# Reviewing a minibinder against a Zetaproteobacteria DUF4390 domain-containing protein

Target sequence: MAGLAVFVQPAVAADDAGSLQILPDASVIECNATLHAESKAIAVALKDGITGTTVWHFQVAKVRQYWLNDTIADISVTRRVKPDLLSRSWQLVDDSSGISRRVYQLDEAVHFLSSLEQFPVLDRSLLTNGIPYRMSVKVEVHYGEFKQAWWSDIWHPAQATLQQDFRLQK

Starting binder, 77 residues: MKRYDLPPERAAGLVNLVRAHVRYYARLEGEDEDDMWAAADIEIRPLRGNVYLIIIRFPNEDGGYREFSYLRIKLPA

Backbone model:
């Protein structure tokens, strides 16, 4: 499979909220997404035995000049960290994969909640070359018991919204 | 182990994405990517409006499923 160059427009998010980097080299478009601004609050909460949850909402949309953008992909990932103060450890849970493992370093637990590395978003064959697309990531941070209950549908503001425009070459 | 009823031109792209997710999860767990792919039970279910639900299941030893994920993808017409 031949490599495909991805032309990435400059990122708008030069603020402290986070970063989004679209990786150019695979047939599957991957990204690195990192939440910067909440890392200290997350660390304090996890050290104090408070469960942390991040919800990552990925969208890829075709960009239109005079029209609403047309959403192509919509993927959500939920990660939780459950502290265990008795064992001085943290249980990492990825709801999307069912992965559950235990770490003994706070930095690892914070990293798990606050970043996604080489996360696959969309296969390039599902996109059209030369057309501008936008990857958007909304990240929510929740502390304490976060129940996925639609009946308690209190709107939760995104802690960060990250965007990166891109298009495929060739 | 793989169940999908899709036009061929769309199936390959969706399968590649699903395989990339399986590799991503294998990397997180330190497991062999090919072993996890072989074990994965994958269903691509069409919904309304060119939307597809992708279900990835990993069977457990007692015949049920312990780990699974859902991806929701809308493709252009």
């Amino acid at each position: 499979m031949a490599g495909l160059a991805v032309f990435v427009q400059p990122a708008v998010a030069a603020d402290d909220a986070g970063s989004l980097q679209i990786l150019p080299d695979a047939s599957v478009i991957e990204c690195n997404a990192t939440l910067h601004a909440e890392s200290k609050a997350i660390a304090v909460a996890l050290k104090d035995g408070i469960t942390g949850t991040t919800v990552w909402h990925f969208q890829v949309a075709k960009v239109r000049q005079y029209w609403l953008n047309d959403t192509i992909a919509d993927i959500s990932v939920t990660r939780r960290v459950k502290p265990d103060l008795l064992s001085r450890s943290w249980q990492l849970v990825d709801d999307s994969s069912g992965i559950s493992r235990r770490v003994y370093q706070l930095d690892e637990a914070v990293h798990f909640l606050s970043s996604l590395e080489q996360f696959p978003v969309l296969d390039r064959s599902l996109l059209t070359n030369g057309i501008p697309y936008r990857m958007s990531v909304k990240v929510e941070v929740h502390y304490g018991e976060f129940k996925q209950a639609w009946w308690s549908d209190i709107w939760h503001p995104a802690q960060a919204t990250l965007q990166q425009d891109f298009r495929l070459q060739k | 182990m793989k169940r999908y009823d899709l036009p061929p031109e769309r199936a390959a792209g969706l399968v590649n994405l699903v395989r990339a997710h399986v590799r991503y999860y294998a990397r997180l767990e330190g497991e062999d990517e090919d072993d996890m792919w072989a074990a994965a039970d994958i269903e691509i279910r069409p919904l309304r409006g060119n939307v597809y639900l992708i279900i990835i299941r990993f069977p457990n030893e007692d015949g049920g499923y312990r780990e699974f994920s859902y991806l929701r993808i809308k493709l252009p017409a």

The site consists mostly of target strands. The binder's first helix lies across target Val28, Ile99 and the stretch from Gln118 to Asp123. Its fourth strand makes backbone hydrogen bonds with target Ile72 and Asp74, and with Ser96 in a nearby loop. All structures and outcomes here come from computation, not experiment.

## Round 1: E29A

E29A is worth a look, because it improves predicted binding. This helix position packs against target Ile99 with either side chain, and binder Leu28 now also reaches target Asp94. Removing a negative charge beside a hydrophobic residue plausibly helps. The variant becomes the reference.

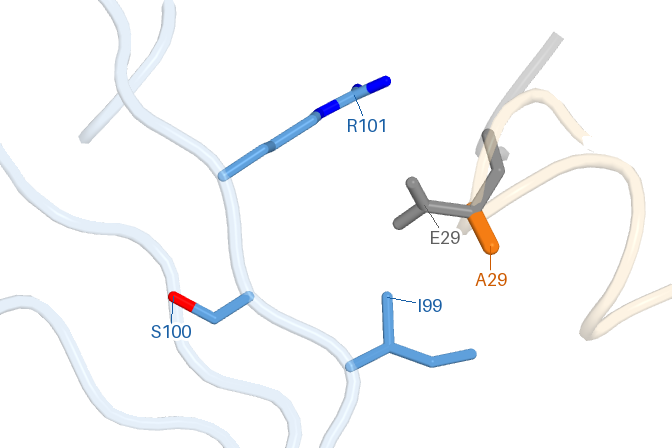
E29A, with the old side chain in gray, the new one in orange, and target Ile99, Ser100 and Arg101 in blue. These views use one predicted model apiece and draw its polar contacts as dashes; some don't hold up in repeat predictions, and the text doesn't count them.

## Round 2: G13P

All told, the G13P variant is predicted to bind far more strongly. Glycine only grazes the target from this helix position, whereas proline rests against target Asp123 and Leu126. Binder Tyr70 gains a backbone hydrogen bond to target Ser76, while binder Asn16 loses its packing against Asp123. Proline probably adds both nonpolar surface and rigidity. The edit is kept.

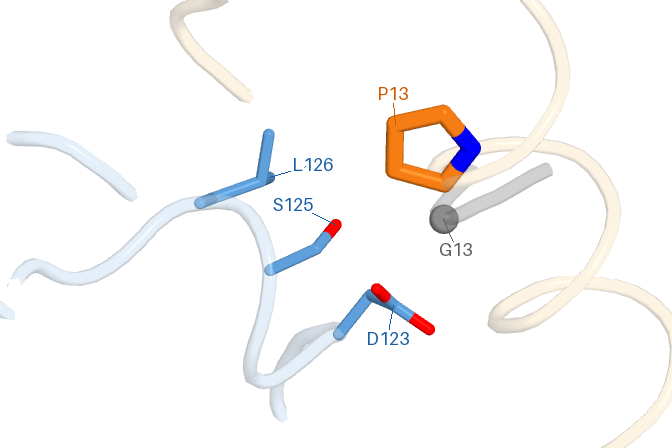
G13P beside target Asp123, Ser125 and Leu126.

## Round 3: Y24F

Y24F, within the binding helix, has a neutral influence on modelled binding. Losing the hydroxyl removes a hydrogen bond to target Arg79, but the ring still meets Gln118, Phe119 and Pro120, suggesting that the bond is dispensable. The reference stands.

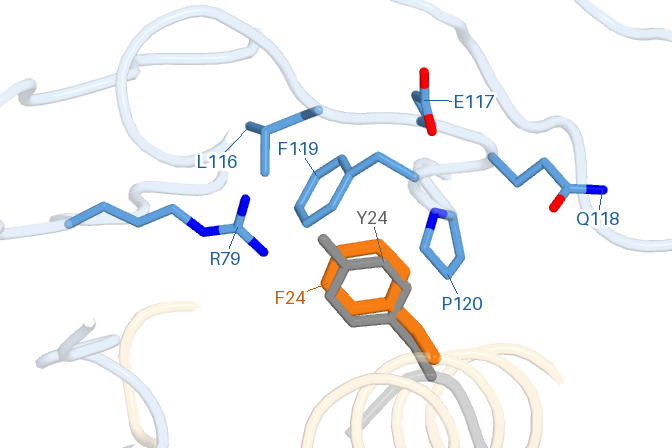
Y24F with target Arg79, Gln118, Phe119 and Pro120.

## Round 4: F68P

When introduced into this binder, F68P improves predicted binding. This loop residue gives up most of its contact with target Ser96. However, binder Ser69 and Arg66 gain hydrogen bonds to the target backbone at Ser96 and Gly98, respectively, while binder Tyr70 loses its bond to Ser76. Proline may shape the loop to position its neighbors. The edit is carried forward.

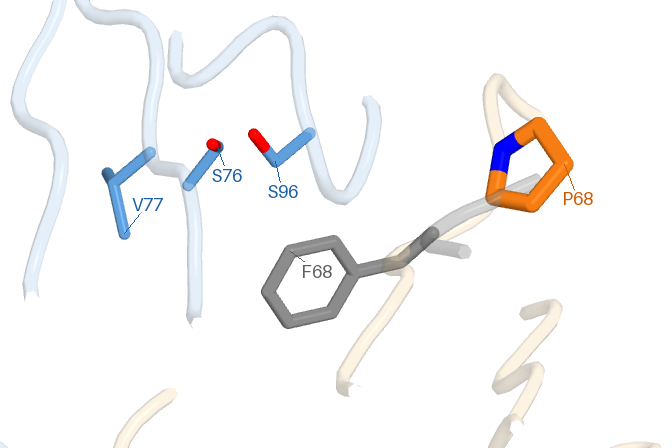
F68P near target Ser76, Val77 and Ser96.

## Round 5: P13Y/L17M/A20I/H21V

P13Y/L17M/A20I/H21V deserves attention, because it greatly impairs predicted binding. All four edits lie in the helix. Val21 loses histidine's packing against target Phe119 and Pro120 and its hydrogen bond to the Pro120 backbone. Met17 shifts from target Pro120 and Val121 toward Asp123 and Leu126, while Tyr13 leaves Asp123 and Ile20 reaches it. A looser hold around Pro120 is a plausible cause, though no single edit can be blamed. None is kept.

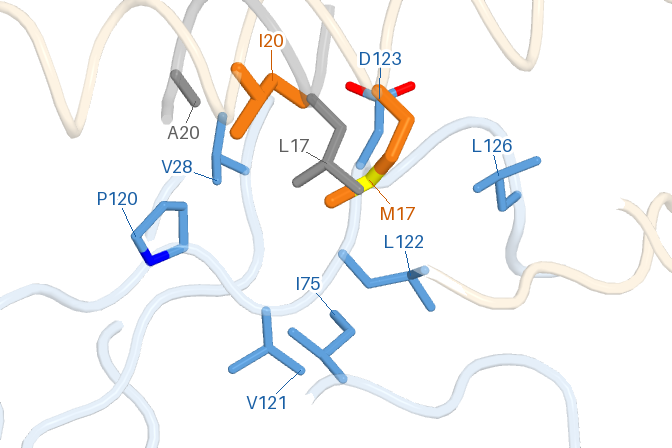
L17M and A20I with target Val28, Pro120, Leu122, Asp123 and Leu126.

## Round 6: Y70P

Overall, the Y70P variant is expected to bind about the same. Neither residue does more than brush the target from the fourth strand. Binder Ser69 loses its hydrogen bonds to target Ser96, so those bonds alone seem unlikely to explain round 4. Tyr70 stays.

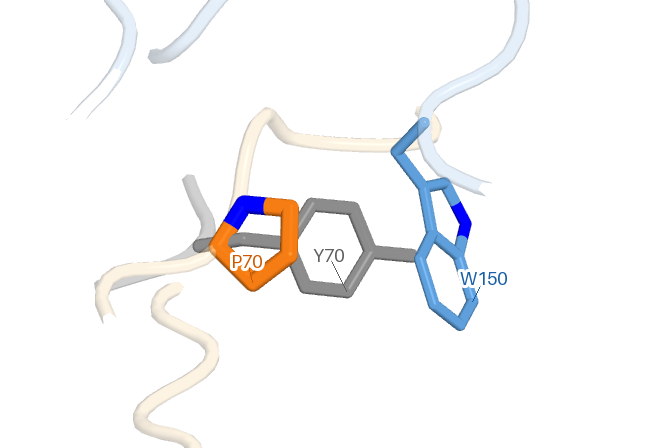
Y70P with target Trp150.

## Round 7: A20L

A20L, on the binding face of the helix, strongly disfavors predicted binding. Leucine touches target Val28 and Pro120 as alanine does, but binder Pro13 and Asn16 lose contacts with target Asp123, and binder Leu17 comes off Pro120. The larger side chain probably wedges the helix away. The reference keeps Ala20.

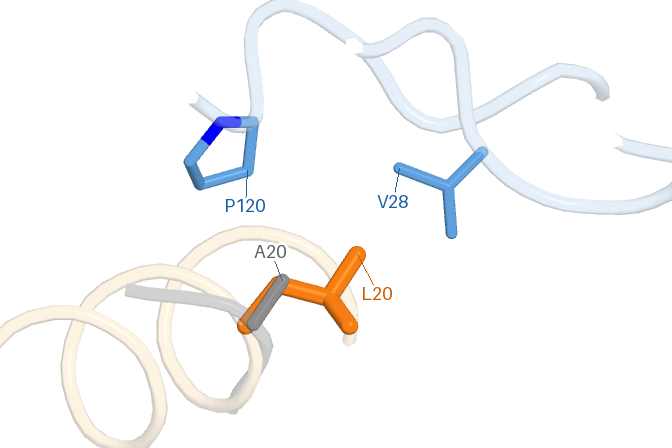
A20L beside target Val28 and Pro120.

## Round 8: Y25Q

Introduced into the reference, Y25Q has little effect on computed binding. Tyrosine in this helix position lies against target Ser97 and Ile99, whereas glutamine hydrogen-bonds to Asp94 and Ser97. Both this position and binder Leu28 lose Ile99, so polar gains may offset lost packing. The edit is not retained.

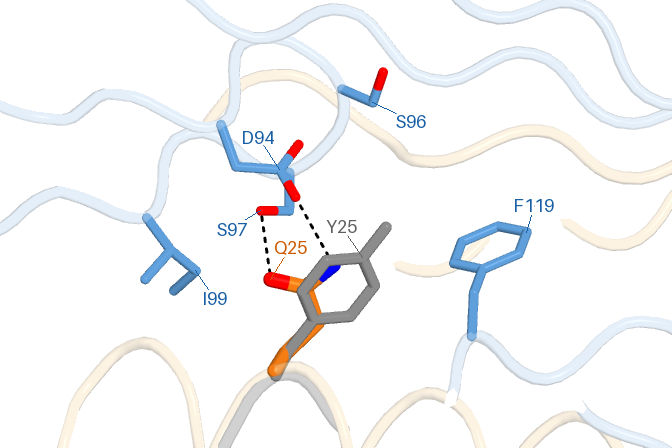
Y25Q among target Asp94, Ser97 and Ile99.

## Round 9: H21M

H21M is worth noting, because it leaves predicted binding about level. Methionine loses the hydrogen bond to the target Pro120 backbone but preserves packing against Phe119 and Pro120. Filling this space, which valine fails to do in round 5, appears to matter more than the bond. His21 stays.

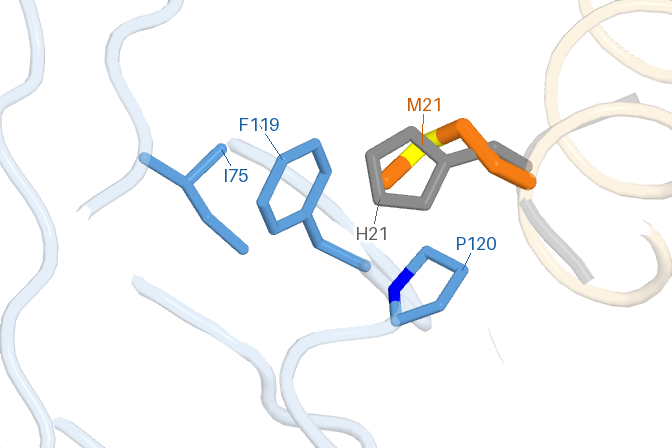
H21M with target Ile75, Phe119 and Pro120.

## Round 10: N16A/D41E/F58L/P68F

All told, the N16A/D41E/F58L/P68F variant is predicted to bind more weakly. Ala16 loses a hydrogen bond to target Asp123, loop residue Leu58 loses contact with target Ser97, and position 41, in the second strand, has no lasting contact either way. Phe68 packs against target Ser96 and Ser97, but binder Arg66 and Ser69 lose bonds to the target backbone. Undoing round 4 probably contributes, although the edits are not separated here. The reference is unchanged.

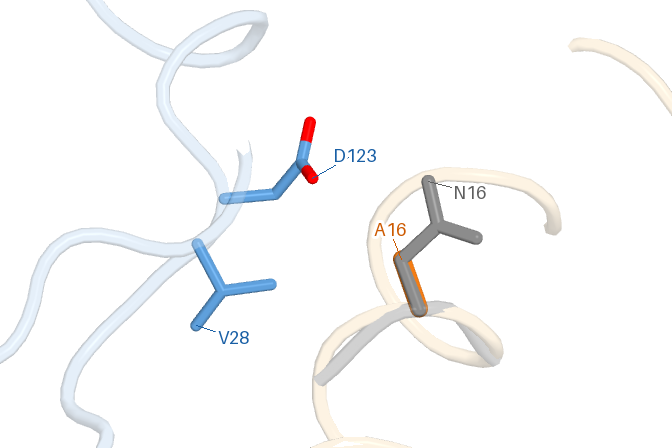
N16A near target Val28 and Asp123.

## Round 11: L53E

L53E, in the binder's third strand, has a neutral influence on predicted binding. Neither side chain consistently touches the target, which may be why the new charge is tolerated. Leu53 remains.

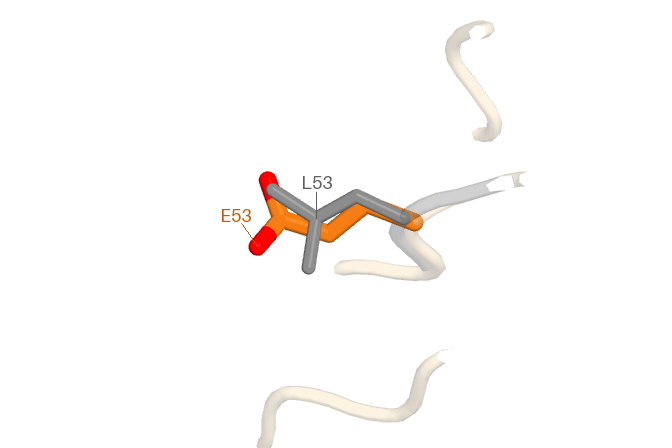
L53E, with no target residue close enough to draw.

## Round 12: N16R/Y24F/R66G/E67P

When introduced together, the edits N16R/Y24F/R66G/E67P improve predicted binding. In the helix, Arg16 replaces a hydrogen bond to target Asp123 with a salt bridge and also bonds to Ser125. Phe24 gives up target Arg79 and Gln118, while binder Arg27 gains packing against Gln118. In the loop, Gly66 loses arginine's bond to target Gly98, but Pro67 settles against Asp95, Ser97 and Gly98, which glutamate only skims. Charge pairing and loop fit could each contribute. All four edits enter the reference.

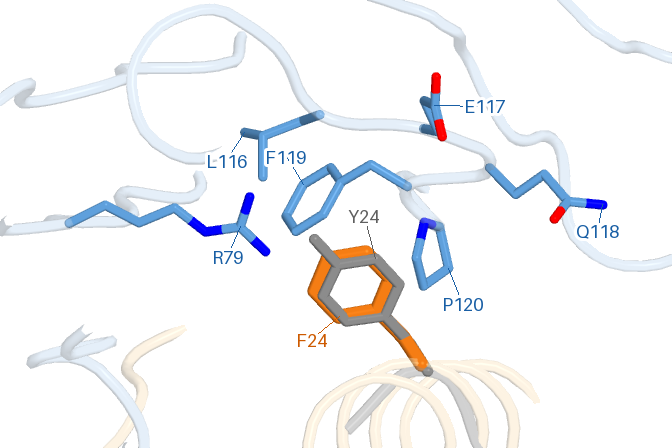
Y24F beside target Arg79, Gln118, Phe119 and Pro120.

## Round 13: P13R/H21Y/P67S/L71Y

P13R/H21Y/P67S/L71Y merits a look, because it severely impairs modelled binding. Arg13 and Ser67 hardly touch the surfaces that the prolines cover. Tyr21 loses target Phe119 and moves its hydrogen bond to the Val121 backbone, while binder Leu17 loses Pro120 and Val121. Strand residue Tyr71 still meets target Ile75. Lost packing in several places probably adds up, and the variant is set aside.

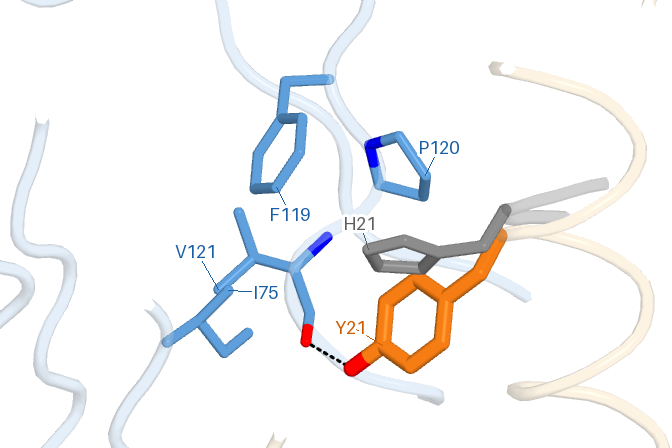
H21Y with target Ile75, Phe119, Pro120 and Val121.

## Round 14: D62Q

On balance, the D62Q variant is expected to bind much like the reference. This loop position has no persistent target contact with either residue, so its charge seems unimportant to the interface. Asp62 stays.

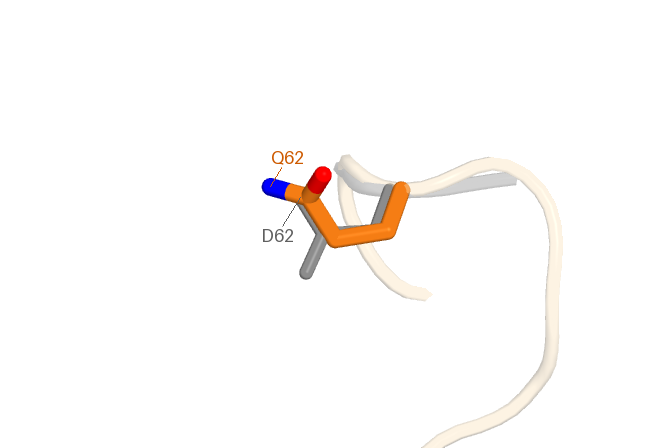
D62Q, with no target residue near enough to show.

## Round 15: R72M

R72M, within the binding strand, is roughly neutral for predicted binding. Its hydrogen bond with target Asp74 joins the two backbones and survives the swap, which likely explains the tolerance. The reference keeps Arg72.

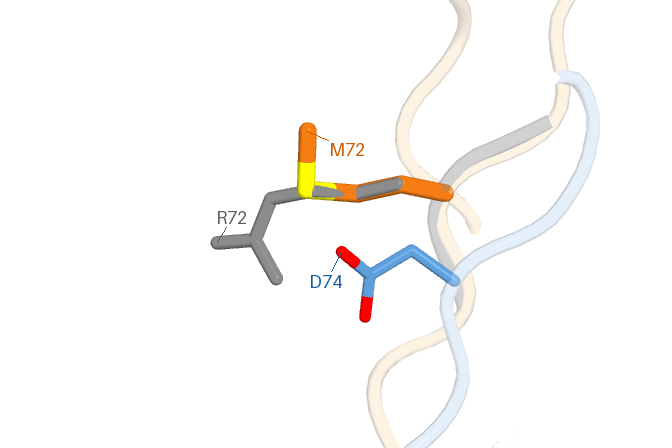
R72M beside target Asp74.

## Round 16: R16A

When introduced into this binder, R16A has little effect on predicted binding. Alanine gives up the salt bridge to target Asp123 and the hydrogen bond to Ser125, so the contacts do not explain the result. With Y24F also neutral alone, the gain in round 12 may owe more to the loop edits, though neither is tested separately. Arg16 stays.

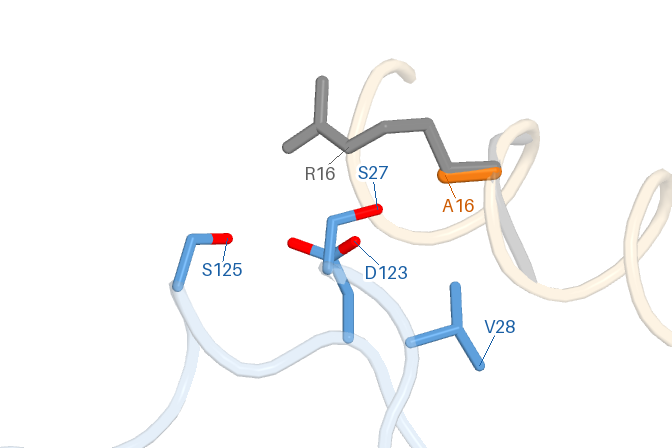
R16A with target Ser27, Val28, Asp123 and Ser125.

## The resulting design and what the target wants

The best design is the round 12 variant, which carries G13P/N16R/Y24F/E29A/R66G/E67P/F68P and is predicted to bind far more strongly than the starting binder.

Final sequence: MKRYDLPPERAAPLVRLVRAHVRFYARLAGEDEDDMWAAADIEIRPLRGNVYLIIIRFPNEDGGYGPPSYLRIKLPA

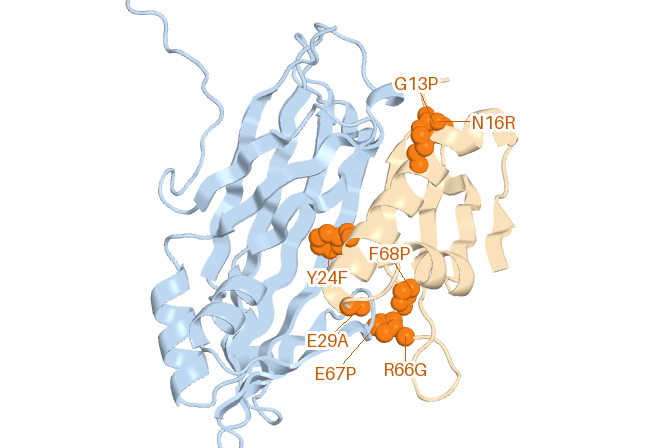
The final complex, with the target in pale blue, the binder in pale orange and the side chains that differ from the start as orange spheres.

The predictions favor a helix fitted closely over target Phe119 to Leu122 by binder Leu17, Ala20, His21 and Phe24. Position 20 should stay small. Position 21 accepts histidine or methionine, both of which reach Phe119 and Pro120, and position 24 accepts tyrosine or phenylalanine. On either side of this patch, proline is favored at 13, against target Leu126, and alanine over glutamate at 29, against target Ile99.

In the binder's loop, the predictions favor proline at 68 and, less certainly, glycine and proline at 66 and 67. The following strand pairs with the target backbone through binder positions 72 and 74, with arginine or methionine serving at 72 and lysine at 74 forming a salt bridge to target Asp70.

The side-chain hydrogen bonds at binder positions 16, 21 and 24 each appear dispensable. What the predictions warn against is bulk at position 20, along with combined edits that remove the favored prolines or loosen the packing around target Pro120.